# A nanobody against a DUF4431 domain-containing protein from Rhodanobacteraceae

Target sequence: MKTLALTASFVWLMSVPLTASAGTMKGEPKVISTDVCSVLKTPETFVNQVIRLRGLVYLGEDHMNISDKACPGQGIELVIKSDPVFKQKDVHHFYVQMNHQGRKGIATITGLFQSDPSPLTPYVLNIQHVKDVAPRK

Starting nanobody, numbered sequentially along the chain: EVQLVESGGGVVQPGRSLRLSCAASGFFIMLFTMHWVRQAPGKGLEWIGNISRLGTTKYNPSLKSLVTISRDDSTNTLYLQMNSLRAEDTAIYYCARSSQHSKALAYWGKGTLVTVSS

A model of the two together, with the target as the first chain:
């Protein structure tokens, strides 16, 4: 009778830090067009990059997220970290509209994707621009 | 710089009402959940309640009928209305801000003292 082969597999997940800011022309960061599902599949590859994606934005009491029906469940947490960005007409108008009128809307969000040391939301998309807003019920 | 400045404290008689204000600067209160917390002499911190960025209020069940939290986004000011004040409501009252995506209270004011005495 053959003895069981012992397979000890140490899987070392080596995260490769994204050390390069997007290669840009002077003063303009590279913007990566992607989608919610792609980001959620490999979020570590998007950290510290400016990304653009379209999806359903939900404004809740404790969070704001963008989601896609193609990958149901969780979405990407949205934040507005800077006062100058909140004063921008596109960002301000969208947030105030969401707050007063429906709390849901389809939009194209451009922002900086960041790791955040929160137990519940390890990644956030820090909003820079909002465009192509469409209402949802 | 994030700052929270409470005001409206002082000495009041039992049974009276008092409104506290919290002036916020360095951020927009409509982006955050804002909280009121108090500390009575010799006691720990007691959460009073909050108001979400959607304007929904939640209260400590033991205080729910006695307090009202509101805010004015145009003046960036948080309010605490207190009614039917009792001696046990004597405390330092603080406003505090959580982050946009967690419930940790990272920023606090210096507090305003309310003394309820006959």

All structures and binding effects described here come from computation rather than measurement.

## CDR2 and the target's L59–H63 stretch

The predicted effect of S52H on binding is strongly negative. In the starting design, S52 of CDR2 rests against the target's E61. The mutant has no reliable placement on the target, so its contacts are unknown, but an imidazole ring may be too bulky for the space serine occupies.

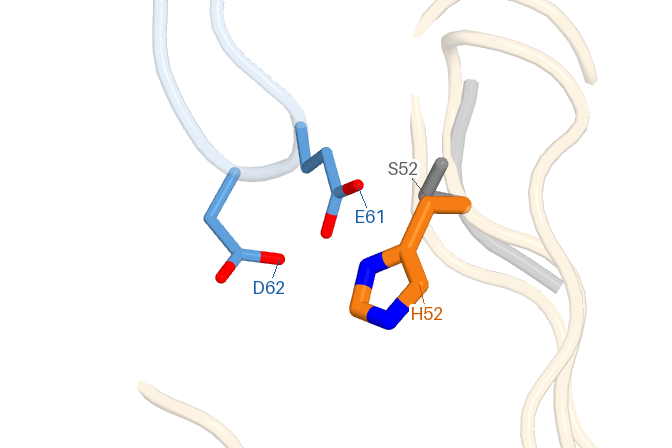
S52H beside target E61 and D62, with the old side chain gray, the new one orange and target residues blue. These views use one predicted model apiece and draw its polar contacts as dashes; the text goes by what most predictions agree on, which may be fewer bonds.

With F28Y+L54D, the binder is predicted to grip the target far worse. F28 of CDR1 lies against the target's helical D83, F86 and K87, and L54 of CDR2 against target L59, G60, E61 and R103. No dependable pose emerges. Aspartate near E61 could trade nonpolar contact for repulsion, although either mutation may contribute.

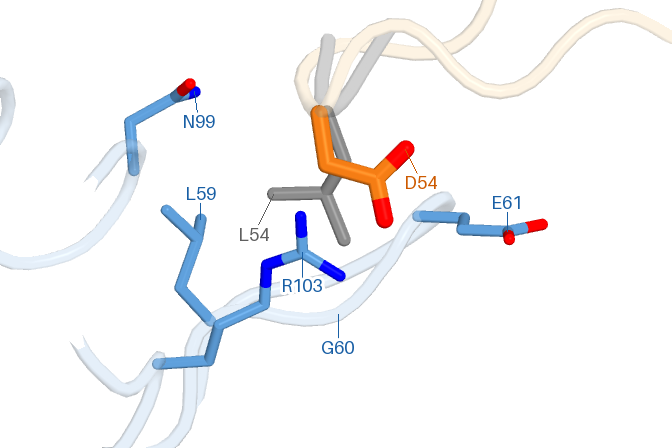
L54D, laid onto the earlier design's pose, among target L59, G60, E61 and R103.

Think of R53H+L54K as a large downgrade to predicted binding. Binder R53 touches target L59 and H63 and hydrogen-bonds to the H63 backbone, while its own backbone bonds to target N99. The mutant's position is uncertain. Histidine may lack the necessary reach, and lysine may bring an unwelcome charge near target R103.

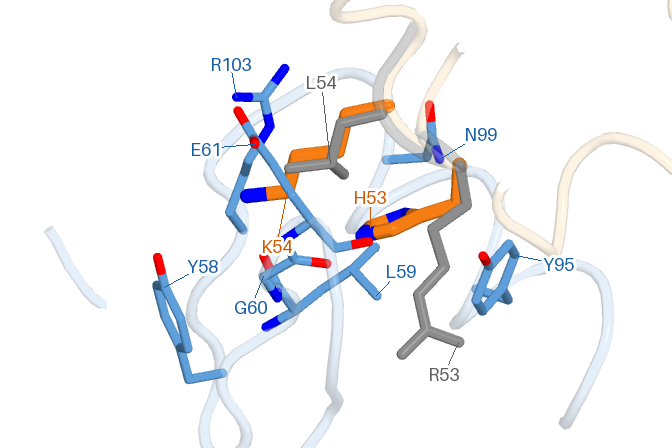
R53H+L54K, laid onto the earlier design's pose, near target L59, E61, N99 and R103.

## The acidic pair E61 and D62

The binder carrying T33R outperforms the starting design in predicted binding and becomes the current lead. T33 of CDR1 only grazes target E61 and D62, whereas the longer, positively charged arginine forms a salt bridge with D62. Binder S52 also gains a hydrogen bond to E61. Charge complementarity with this loop probably explains the gain.

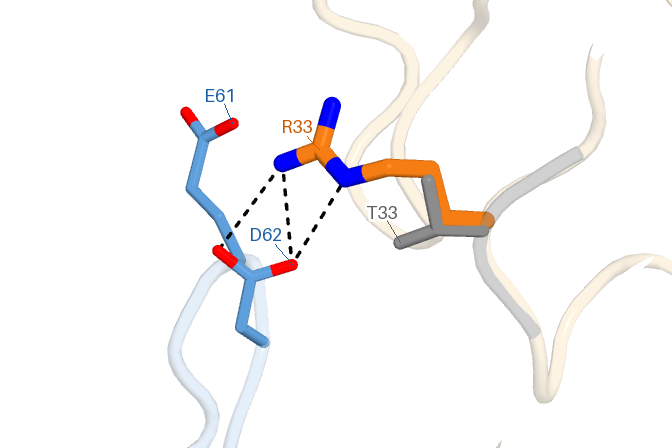
T33R next to target E61 and D62.

Carrying R33H+T56K, the binder is severely impaired in modelled binding relative to the current lead. The mutations remove the arginine that pairs with target D62 and the CDR2 threonine that hydrogen-bonds to E61. No trustworthy complex results, but a shorter, mostly neutral histidine seems unlikely to sustain the salt bridge.

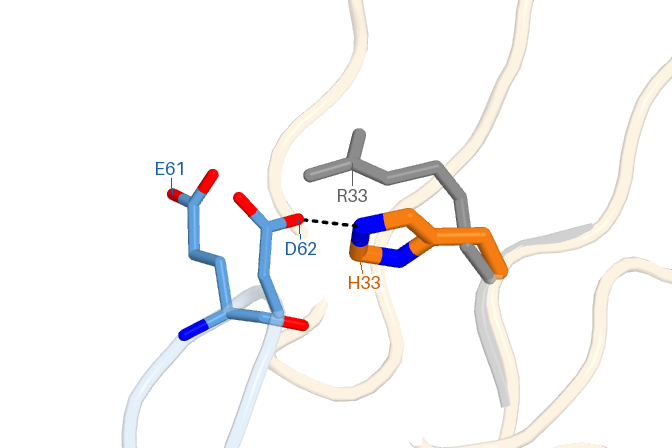
R33H next to target E61 and D62.

## The helical patch at D83 and contacts beyond it

The computed effect of F28Y+H101Q on binding is negative. Tyrosine keeps phenylalanine's contacts with target D83, F86 and K87. In CDR3, H101 touches target E77 and hydrogen-bonds to D116 and T121; glutamine meets V79 instead and keeps only the D116 bond. This points to position 101, without isolating it.

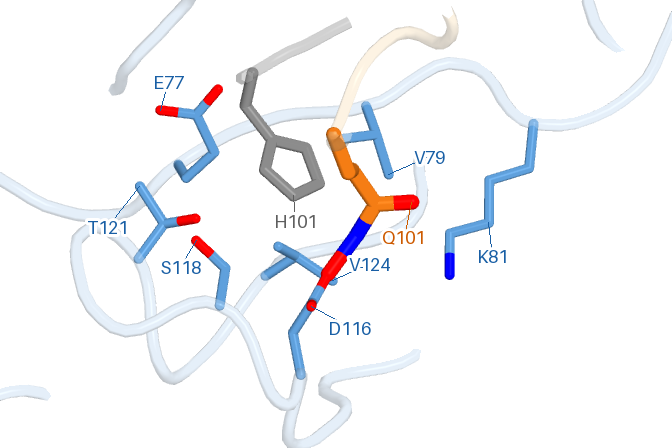
H101Q among target E77, V79, D116 and T121.

With F28N+T56K, the binder is expected to hold the target less well than the current lead. Asparagine retains target F86 but gives up D83 and K87. Lysine turns the hydrogen bond with target E61 into a salt bridge, yet binder S52 loses its bond to E61, and R53 loses target L59 and N99. The new ion pair apparently cannot offset these losses.

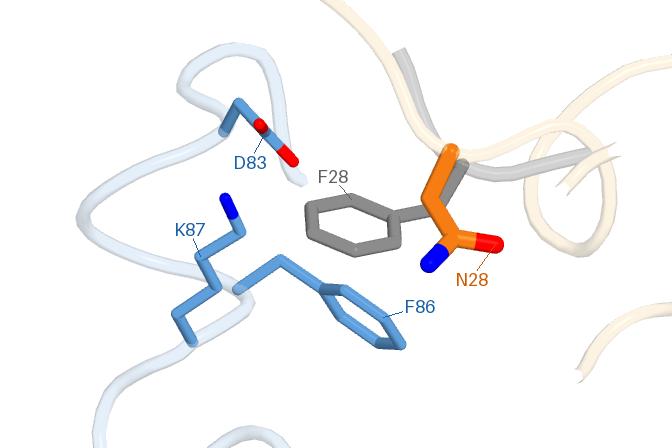
F28N facing target D83, F86 and K87.

Think of F28S+K58Y as a predicted upgrade to binding; both mutations join T33R in the current lead. Serine relinquishes target K87, still touches F86, and hydrogen-bonds to D83 through both side chain and backbone. In CDR2, K58 has no lasting partner, whereas tyrosine leans on target E61 and hydrogen-bonds to it, as S52 loses its own bond there. Each mutation offers a hydroxyl to a carboxylate, and either could be responsible.

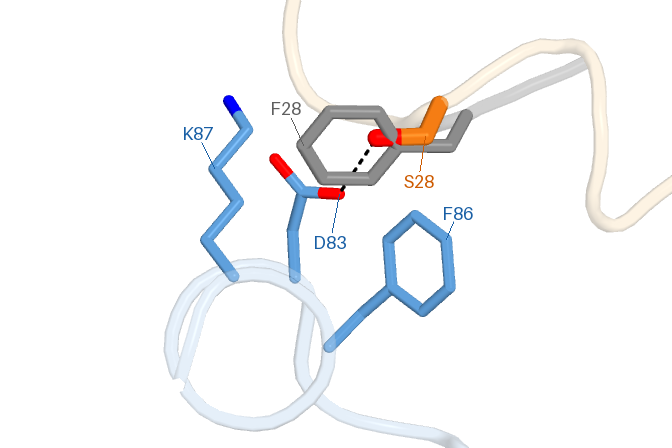
F28S facing target D83, F86 and K87.

## CDR3 and the E77–I80 stretch

The Q100E+H101G mutant falls far short of the current lead in predicted binding. Binder Q100 hydrogen-bonds to the backbone of target I80, while H101 contacts E77 and V79 and bonds to D116. Neither replacement keeps a stable contact, and the binder shifts. Plausibly, glutamate is ill suited to this acidic neighborhood and glycine leaves it unfilled.

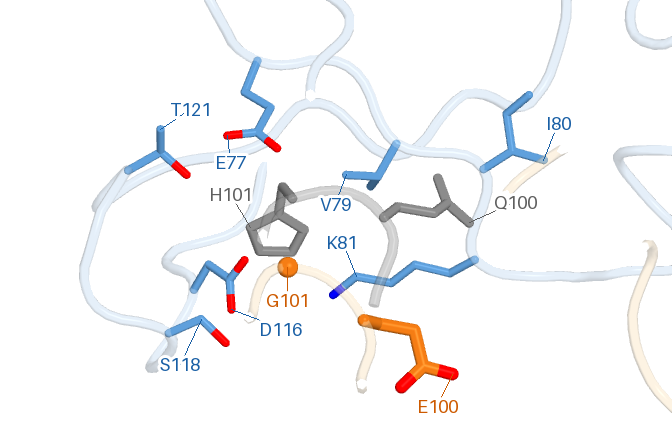
Q100E+H101G near target E77, V79, I80 and D116.

## Polar and nonpolar contacts of CDR1 and CDR2

Carrying R33I+L54I, the binder is weaker in predicted binding than the current lead. R33, which now pairs with both target E61 and D62, gives way to an uncharged contact with D62. I54 keeps leucine's neighbors apart from target N99. Binder R53 loses target L59 and a bond to the G60 backbone, but gains a backbone bond to E61, and H101 gains a bond to target T121. The missing salt bridges are the likeliest cost.

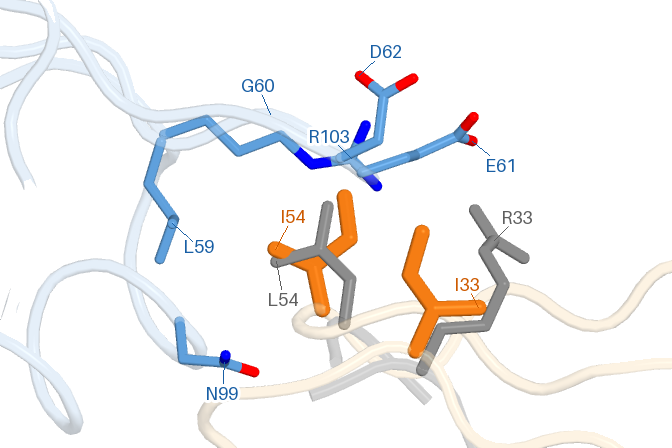
R33I+L54I alongside target L59, G60, E61, D62 and N99.

The modelled effect of M30N+Y58S on binding is sharply negative. M30 of CDR1 nestles against target F86, Y95 and V96, with its backbone bonded to Y95, while binder Y58 engages E61. The mutant cannot be placed with confidence. Asparagine is probably too short and polar for the hydrophobic patch, and serine may not reach E61.

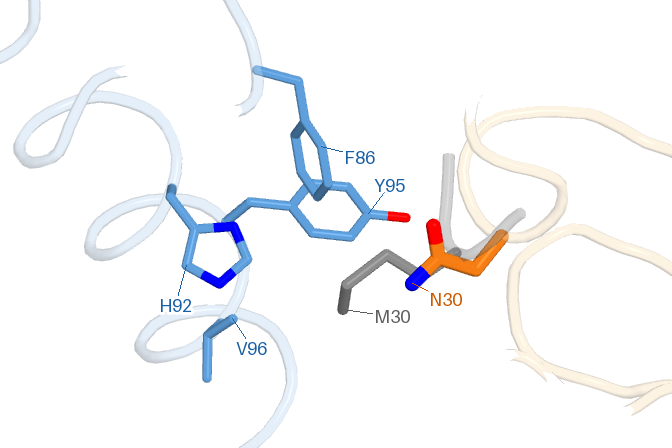
M30N by target F86, Y95 and V96.

## CDR3 between D62 and the D116 loop

With K103P, the binder is predicted to grip the target about as well, and the current lead keeps lysine. Proline forfeits the salt bridge to target D62 and finds no steady partner, while binder R53, Q100 and H101 pick up contacts with target H63, V79 and S118, respectively. These may compensate, or the bridge may add little when R33 already engages D62.

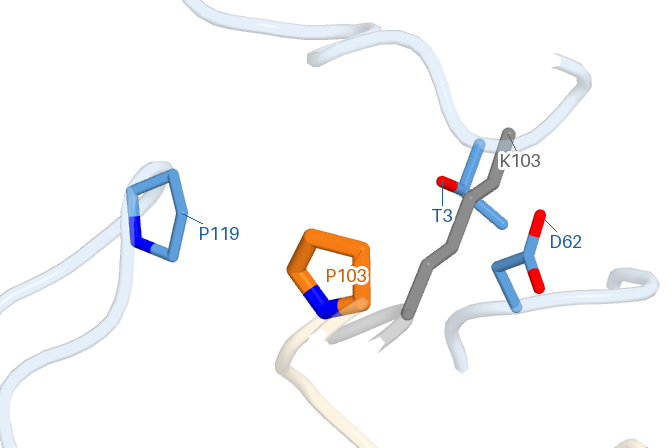
K103P with target T3, D62 and P119.

Think of H101R+L105I as an upgrade to computed binding; both mutations pass into the current lead. Histidine touches target E77 and V79 and hydrogen-bonds to D116. Arginine extends the contact to V124, forms salt bridges with E77 and D116, and hydrogen-bonds to S118 and the backbones of D116 and T121. Binder R53 also gains contact with target H63. Neither residue at binder position 105 steadily engages the target, so arginine is the probable, though unproven, cause.

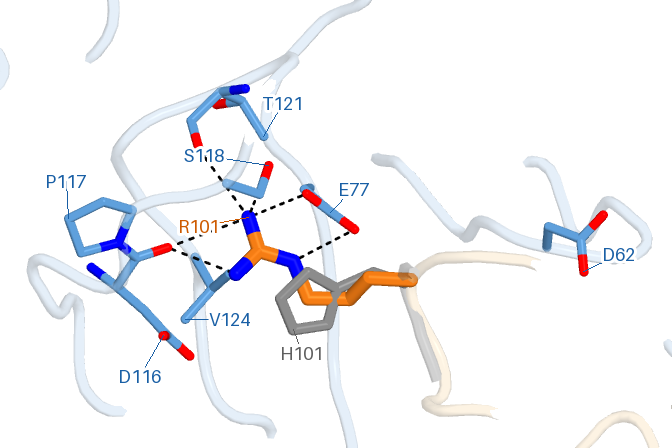
H101R among target E77, D116, S118, T121 and V124.

The binder bearing L54E+R101L greatly underperforms the current lead in predicted binding. It adopts no convincing pose, leaving only the former contacts as a guide. Leucine cannot reproduce arginine's salt bridges to target E77 and D116, and glutamate at position 54 would bring a like charge toward target E61.

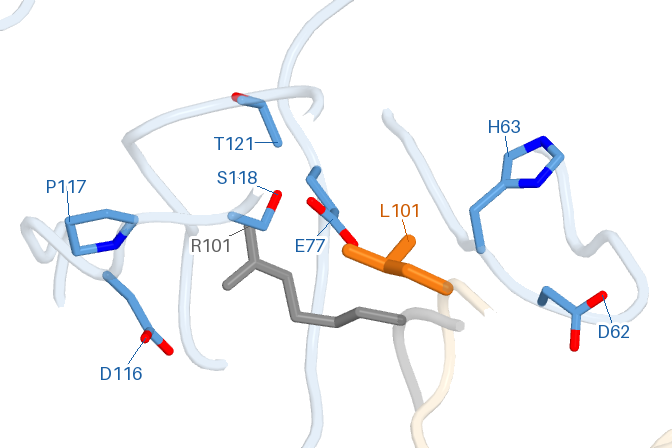
R101L, laid onto the earlier design's pose, near target E77, D116, S118 and T121.

Carrying L54Y+R101Y, the binder is expected to bind far more weakly than the current lead. Y54 keeps leucine's contacts, reaches target N99, and adds hydrogen bonds to the L59 and G60 backbones. Y101 touches target E77, V79 and S118 and bonds to D116, but lacks the salt bridges and backbone bonds. Binder M30 also loses target V96, and R53 loses L59 and H63, suggesting that the rings fit at the expense of other contacts.

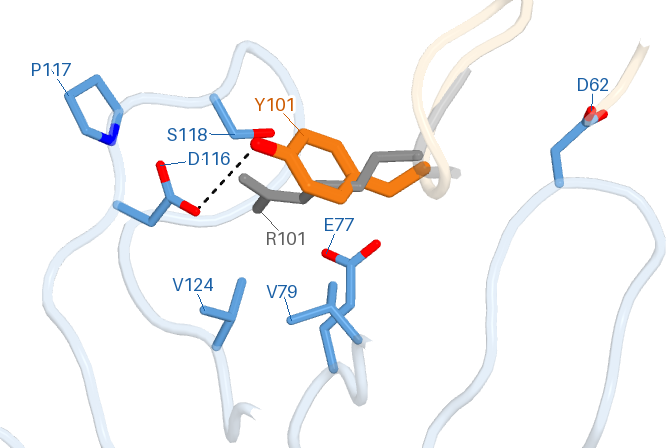
R101Y among target E77, V79, D116 and S118.

The predicted effect of Q100F+R101S on binding is heavily negative. Phenylalanine exchanges the hydrogen bond to target I80 for nonpolar contact with M64 and V79. Serine merely brushes target D62, H63 and E77, abandoning arginine's network. Binder T56 also loses its bond to E61, and K103 its salt bridge to D62. Added hydrophobic contact seems a poor substitute for these polar interactions.

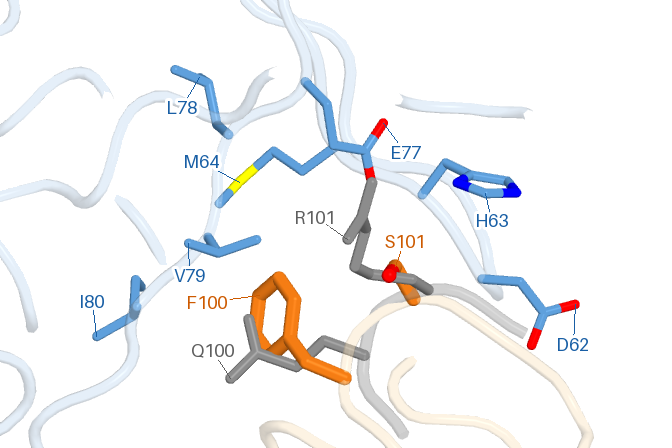
Q100F+R101S near target D62, M64, E77, V79 and I80.

## The whole interface

The best design of the series carries F28S+T33R+K58Y+H101R+L105I. It is predicted to bind far better than the starting nanobody, with a confidently modelled interface.

Its sequence: EVQLVESGGGVVQPGRSLRLSCAASGFSIMLFRMHWVRQAPGKGLEWIGNISRLGTTYYNPSLKSLVTISRDDSTNTLYLQMNSLRAEDTAIYYCARSSQRSKAIAYWGKGTLVTVSS

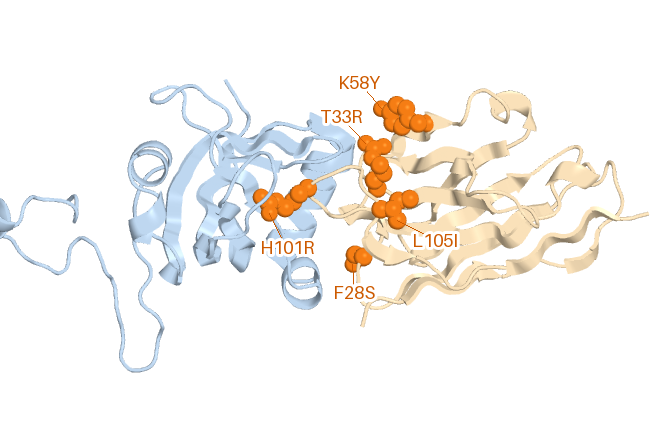
The final complex, with the target pale blue, the binder pale orange and side chains that differ from the start as orange spheres.

The predictions favor long, positive side chains at the target's acidic sites: binder R33 against E61 and D62, and R101 between E77 and D116. Hydroxyl groups accompany them, with binder T56 and Y58 bonding to target E61 and S28 to D83, while Q100 holds the target's I80 backbone. Nonpolar contact comes from binder M30 and L31 on target F86 and Y95, and from L54 along L59 to E61, beside the backbone bonds made by binder R53. The K103 salt bridge appears dispensable.

The predictions disfavor histidine in place of the small binder S52. They also disfavor mutants with a charged or aromatic residue at position 54, a short polar one at 30, or an uncharged replacement for R33 or R101, although these cautions rest on paired mutations.